Engineer: What is the target, and where does the binder sit?

Analyst: It is the propanediol utilization protein PduH from Eubacteriales, possibly just one domain. The site combines hydrophobic side chains with charged loops.

Engineer: Here is the target sequence: MNASQIAMTKPTVHVLCSPDVPEKAFWQLLYGMEEEGIPCETWTKMEGDALSMAWEGAQASRLGVGVGMDGQDAVLHVSKFDFGQPLFRIPVRSAGQVRILGANAARLVKKLPLKPLEGR

And the starting design, a 73-residue minibinder: SLEEQLRNFRTAVTSPLRRELKRKDADDEEKKSLEKLLERFEETFEEIATADADDQEELWQATMAQFIAYLLQ

Co-folded model of the target and the binder:
Amino acid sequence: MNASQIAMTKPTVHVLCSPDVPEKAFWQLLYGMEEEGIPCETWTKMEGDALSMAWEGAQASRLGVGVGMDGQDAVLHVSKFDFGQPLFRIPVRSAGQVRILGANAARLVKKLPLKPLEGR
Amino acid sequence: SLEEQLRNFRTAVTSPLRRELKRKDADDEEKKSLEKLLERFEETFEEIATADADDQEELWQATMAQFIAYLLQ
């Protein structure tokens, strides 16, 4: 991409979700990112688990940060990490932790200290 | 556990750096820069690992975003 095209595209955090992600978890993740003011793009993927989707999202994101969620886990990944070594992996049903995961995805983009994963 | 989280994060940030150091087409200056970065990361991890339990989580939280930012540059 040339410099003009780069300036015209707005990079986002990529969030990939399986269809069985609890609705509450999805909204908690987005709320965490909204609190930090970072836009994300979300997709539903019919195949894959939270780890593979987080890695795929991190690879595709120009910010290098991706989130994957399935019916069991929420995963935050970084494009420079190895596939099997995500930054965080938490239970998707832990709504407070999922909200913090979303905030931390945004904080990675902003280069701010991350919040502890002791959600409610 | 915090110990497990620290170990996993250490592996996540150092493994790609160690792989880059083994790359055949890296020149001497690039290798020196990567070695210094890796050494800096490892020293910080040892400091965190030897800190009192109360301090470890605070040091860990302050360190994560900064190390990841270095990797993504």
């Amino acid at each position: 991409m040339n410099a003009s095209q780069i300036a015209m595209t707005k990079p986002t955090v990529h969030v990939l979700c399986s269809p069985d992600v609890p609705e509450k978890a999805f909204w908690q993740l987005l709320y965490g990112m909204e609190e930090e003011g970072i836009p994300c793009e979300t997709w539903t993927k019919m195949e894959g688990d939270a780890l593979s989707m987080a890695w795929e999202g991190a690879q595709a994101s120009r910010l290098g940060v991706g989130v994957g969620m399935d019916g069991q886990d929420a995963v935050l990944h970084v494009s420079k990490f190895d596939f099997g070594q995500p930054l965080f992996r938490i239970p998707v049903r832990s709504a407070g932790q999922v909200r913090i995961l979303g905030a931390n995805a945004a904080r990675l983009v902003k280069k701010l200290p991350l919040k502890p994963l002791e959600g409610r | 556990s915090l110990e497990e989280q620290l170990r996993n994060f250490r592996t996540a940030v150092t493994s790609p750096l160690r792989r880059e150091l083994k790359r055949k087409d890296a020149d001497d200056e690039e290798k020196k820069s990567l070695e210094k970065l890796l050494e800096r990361f490892e020293e910080t991890f040892e400091e965190i690992a030897t800190a009192d339990a109360d301090d470890q989580e605070e040091l860990w939280q302050a360190t994560m975003a900064q190390f990841i930012a270095y990797l993504l540059q």

How do they meet?

Analyst: The binder's first helix lies against the target's Phe81, Asp82 and Leu87. Its third helix reaches from Val78 and Lys80 to Leu108 and the loop around Leu114. All structures and binding effects here come from computation rather than measurement. Each round's mutations are made on the template, the best design so far, and judged against it.

Engineer: What does L71Q do in the first round?

Analyst: It is predicted to weaken binding greatly. Leu71, in the third helix, rests against the target's Lys80 and Phe81, while glutamine keeps only Lys80. A polar amide is probably a poor cover for the aromatic ring.

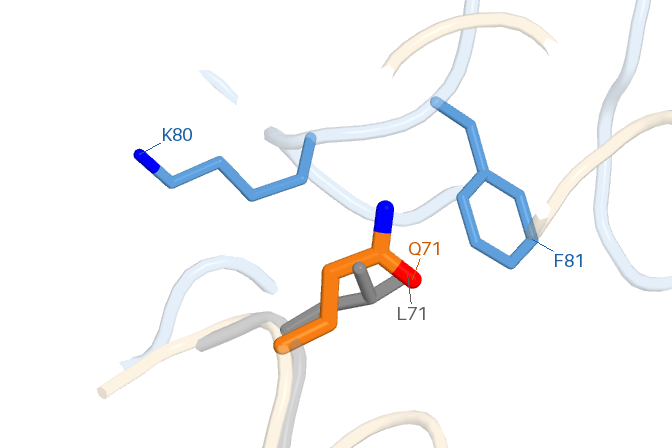
L71Q beside the target's Lys80 and Phe81, with the old side chain gray, the new one orange and target residues blue. In every panel, a dashed line is a polar contact in that particular model; the text goes by what most predictions agree on, which may be fewer bonds.

Engineer: And E57K, in the same helix?

Analyst: The ranking is essentially unchanged, so the template stays. Glu57 grazes the target's Pro116, whereas lysine forms a salt bridge with its Glu118. Exposed charge pairs often gain little over contact with water, which may apply here.

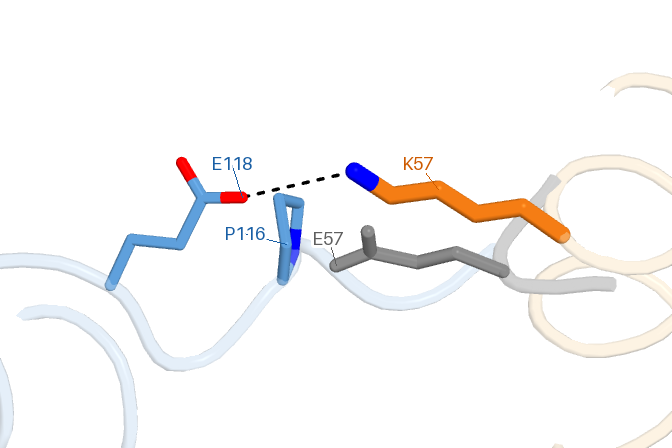
E57K with the target's Pro116 and Glu118.

Engineer: How does F9Y fare, in the first helix?

Analyst: It ranks lower. Both rings lie against the target's Leu87, and the binder's Trp60 gains contact with Phe88. The contacts don't explain the drop, though the added hydroxyl may lack a partner.

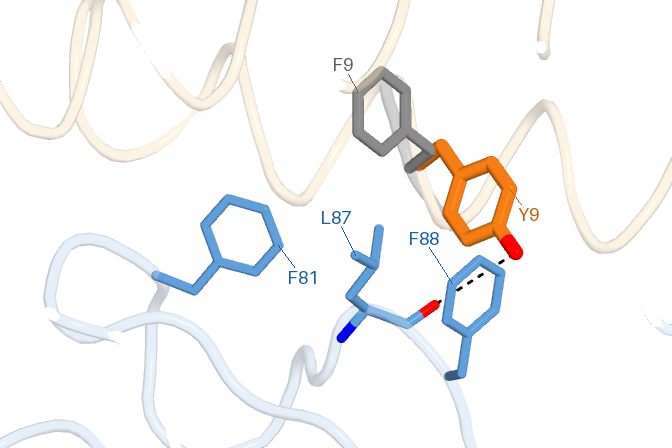
F9Y among the target's Phe81, Leu87 and Phe88.

Engineer: What about F9W together with A65P?

Analyst: The pair is predicted to improve binding and becomes the template. Where Phe9 leaned on the target's Leu87, tryptophan hydrogen-bonds to that residue's backbone and meets Phe88. In the third helix, Ala65 touched Lys111, while proline also reaches Leu108, Leu112 and Leu114. The binder's Gln66 gains a hydrogen bond to the Lys111 backbone, and its Met64 leaves Phe88. The indole's NH and proline's compact ring could both help, but their effects aren't separated.

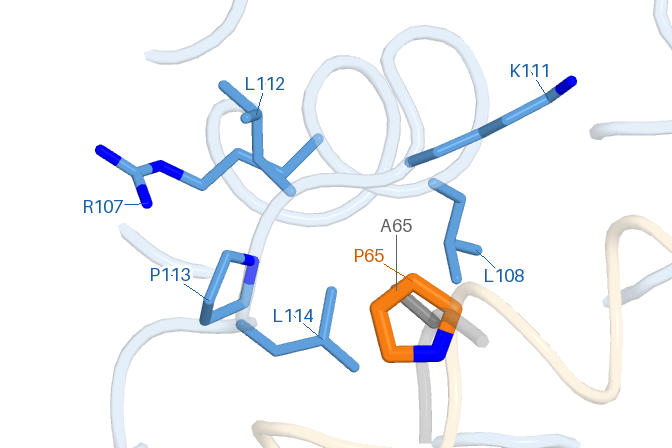
A65P with the target's Leu108, Lys111, Leu112 and Leu114.

Engineer: Suppose the next round combines Q61N and P65A.

Analyst: Predicted binding weakens. In the third helix, Asn61 keeps glutamine's backbone hydrogen bond and contact with the target's Leu114 but loses Pro116. Ala65 retains only Leu114 of proline's partners. Both side chains shrink, so either could be responsible.

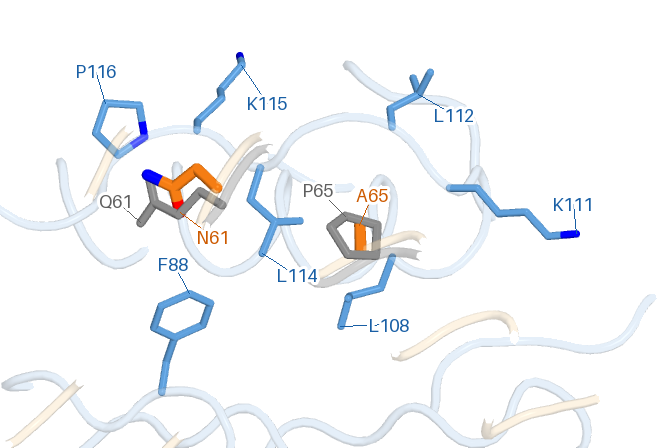
Q61N and P65A near the target's Leu108, Lys111, Leu112, Leu114 and Pro116.

Engineer: What happens with F45H, in the second helix?

Analyst: It is predicted to impair binding. Neither residue holds a lasting contact with the target, yet the binder's Gln61 loses Pro116, Gln66 loses its hydrogen bond, and Leu72 trades Lys80 for Gly64. Phenylalanine may support the helical bundle better than the more polar histidine.

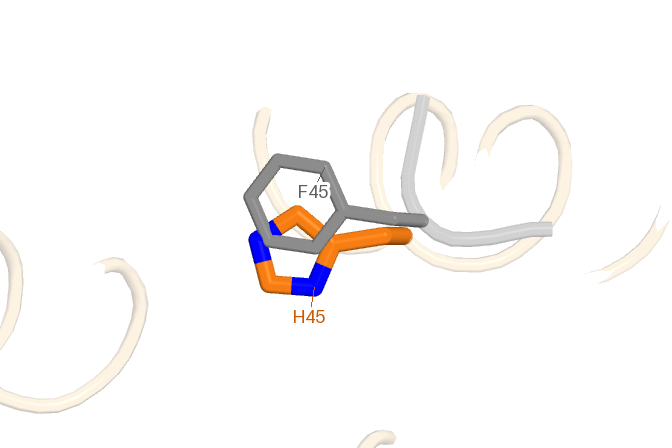
F45H, with no target residue near enough to draw.

Engineer: And Q5N with E57N?

Analyst: That design ranks lower than the template. Neither original residue engages the target consistently, and of the replacements only Asn5, in the first helix, brushes its Gly119. The binder's Trp9 loses its hydrogen bond and Phe88 contact, and Ser15 loses its hydrogen bond to the target's Asp82. Asparagine is a poor helix former, so either mutation might unsettle the binder.

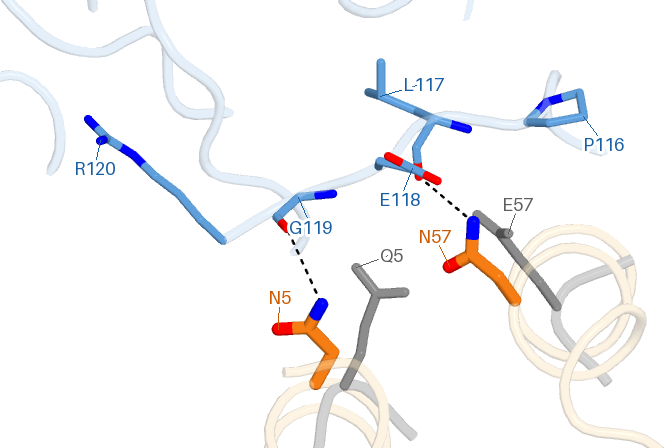
Q5N and E57N beside the target's stretch from Pro116 to Arg120.

Engineer: Where does N8R land?

Analyst: It is predicted to strengthen binding, so it joins Trp9 and Pro65 in the template. Asn8, in the first helix, skims the target's Gln85, and arginine extends just as lightly to Gly119 and Arg120. The binder's Ala62 gains Pro113, while Ile68 loses Leu108. Such faint contacts explain little, but arginine's greater helix preference may contribute.

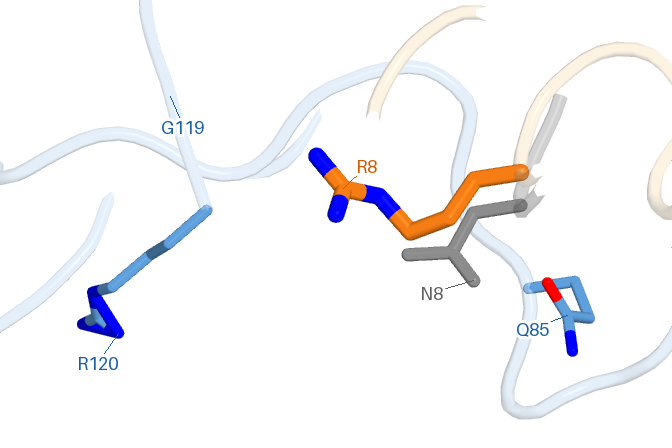
N8R with the target's Gln85, Gly119 and Arg120.

Engineer: What does S15D do, further along that helix?

Analyst: It ranks far lower. Ser15 hydrogen-bonds to the target's Asp82, and aspartate replaces that bond with two neighbouring negative charges, which likely repel. The binder's contact with Leu108 also passes from Pro65 to Ile68.

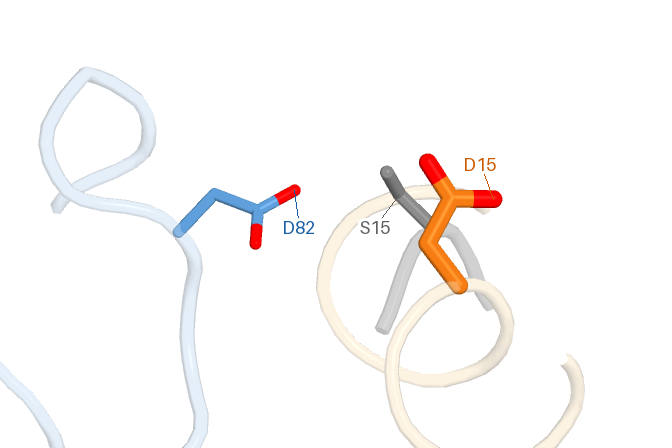
S15D next to the target's Asp82.

Engineer: How about K31R?

Analyst: Predicted binding holds about level, and the template keeps lysine. This second-helix position stays clear of the target with either residue, and the positive charge is preserved.

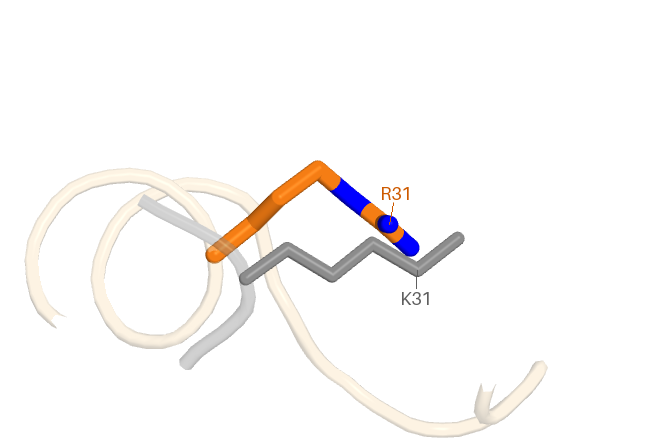
K31R, with no target residue within drawing range.

Engineer: And L38K, in the same helix?

Analyst: The design ranks lower. Neither side chain settles against the target, but the binder's Trp9 loses its side-chain contact with Leu87. A charge in place of leucine may disturb the bundle that positions the first helix.

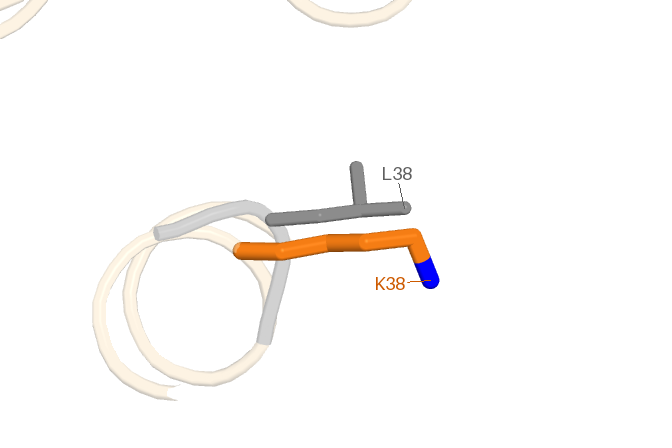
L38K, shown without any nearby target residue.

Engineer: What comes of pairing W9F with Q61N?

Analyst: Together they are predicted to impair binding. Phe9 touches the target's Phe81 and Leu87 but gives up tryptophan's hydrogen bond, Phe88 and Leu114. Asn61 again falls short of Pro116. The binder's Met64 picks up Phe88 and Leu114, and Ile68 regains Leu108, apparently without compensating. Since Q61N never appears alone, its share of the loss is uncertain.

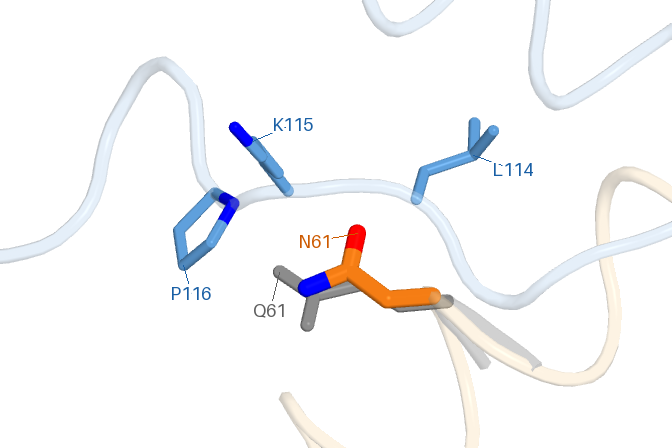
Q61N with the target's Leu114, Lys115 and Pro116.

Engineer: What about S15D with E20Q, both in the first helix?

Analyst: Binding is predicted to weaken sharply. Asp15 again puts a like charge by the target's Asp82 instead of serine's hydrogen bond, while position 20 has no regular target partner as either residue. S15D alone gives a similarly large drop, so it probably accounts for this one.

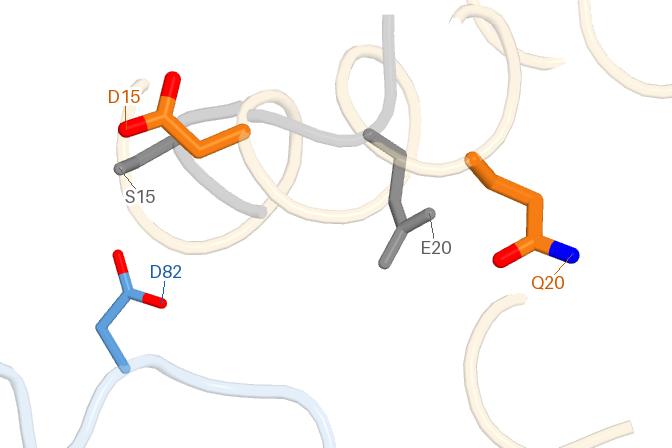
S15D and E20Q, with the target's Asp82.

Engineer: How does I68Y turn out, in the third helix?

Analyst: It ranks much lower. Ile68 nestles among the target's Val78, Phe81 and Leu87. Tyrosine instead meets Leu108, Lys111 and Leu114 and hydrogen-bonds to the Leu112 backbone. The whole binder shifts, making some new contacts but pulling its Gln61 off Leu114 and its Ala62 off Pro113. The ring seems too large for isoleucine's place.

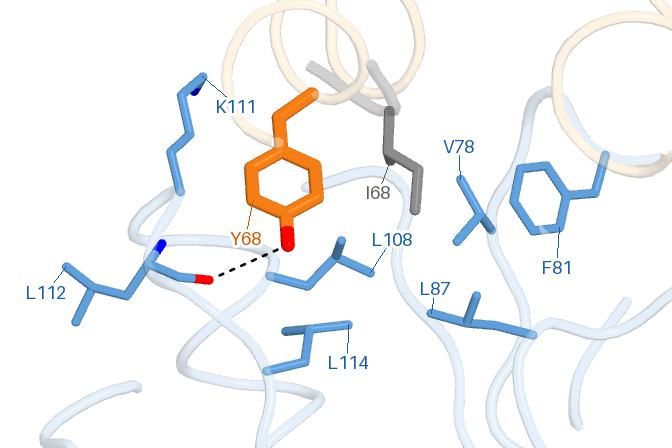
I68Y among the target's Val78, Phe81, Leu87, Leu108, Lys111, Leu112 and Leu114.

Engineer: And V13T, in the first helix?

Analyst: The ranking scarcely moves, and valine stays. Threonine has a similar branched shape and keeps the contact with the target's Phe81, so shape may matter more than polarity here.

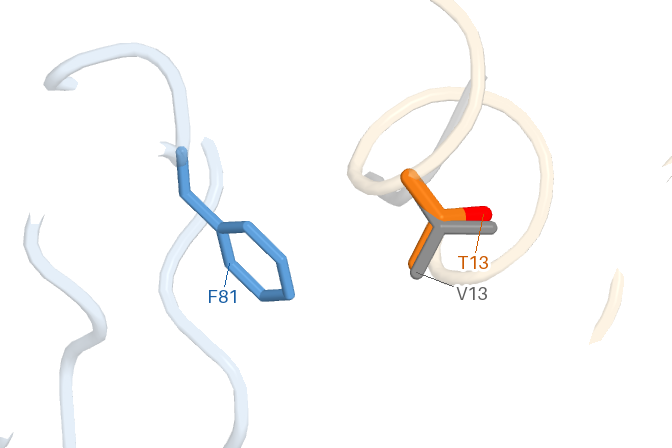
V13T beside the target's Phe81.

Engineer: What does P65M do?

Analyst: It is predicted to impair binding severely. Proline fits against the target's Leu108, Lys111, Leu112 and Leu114, whereas methionine leaves the binder without a reliable modelled placement. Its contacts therefore can't be read, but the long side chain may not fit where proline and alanine do.

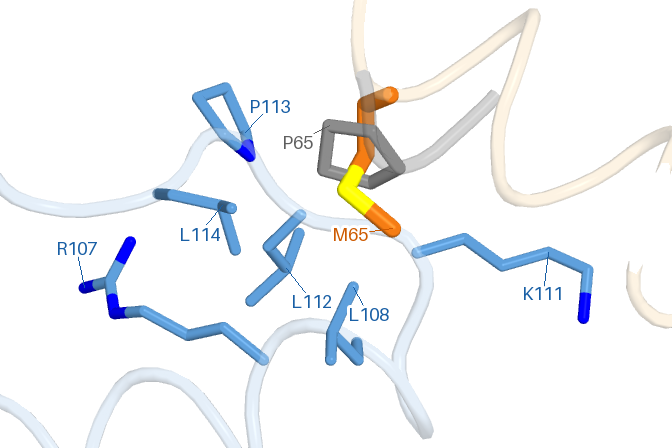
P65M with the target's Leu108, Lys111, Leu112 and Leu114.

Engineer: Which design comes out best overall?

Analyst: The template carrying N8R, F9W and A65P. It ranks far higher than the start, and its interface is predicted with confidence. Its sequence is: SLEEQLRRWRTAVTSPLRRELKRKDADDEEKKSLEKLLERFEETFEEIATADADDQEELWQATMPQFIAYLLQ

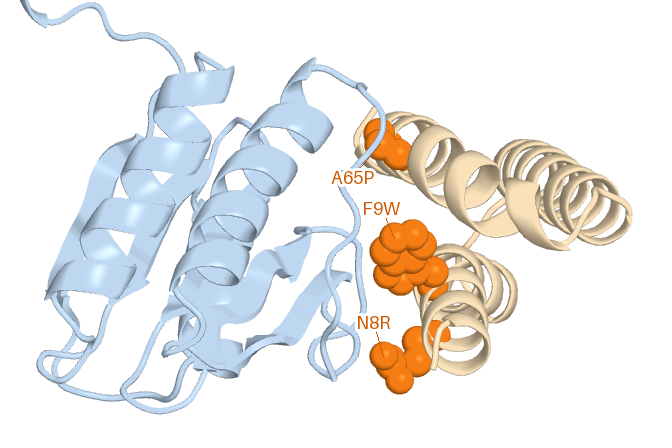
The final complex, with the target pale blue, the binder pale orange and side chains that differ from the start as orange spheres.

Engineer: So what does this target want from a binder?

Analyst: The predictions favor hydrophobic cover for the target's Val78, Phe81 and Leu87, with the binder's Ile68 and Leu71 supported by Ala12, Leu72 and a small branched residue at 13. They favor Trp9 and Pro65 together, the first bonding to the target's Leu87 backbone and the second fitting its loop around Leu112, with Gln61 spanning Leu114 and Pro116. The target's Asp82 suits a hydrogen-bond donor and a positive charge, supplied by Ser15 and Arg19. At the binder's edge, arginine is preferred over asparagine at 8.

They disfavor a negative charge at binder position 15, glutamine at 71, tyrosine at 9 or 68, and a long side chain at 65. Away from the interface, they favor keeping the binder's Leu38 and Phe45 hydrophobic, probably to hold its helices in place.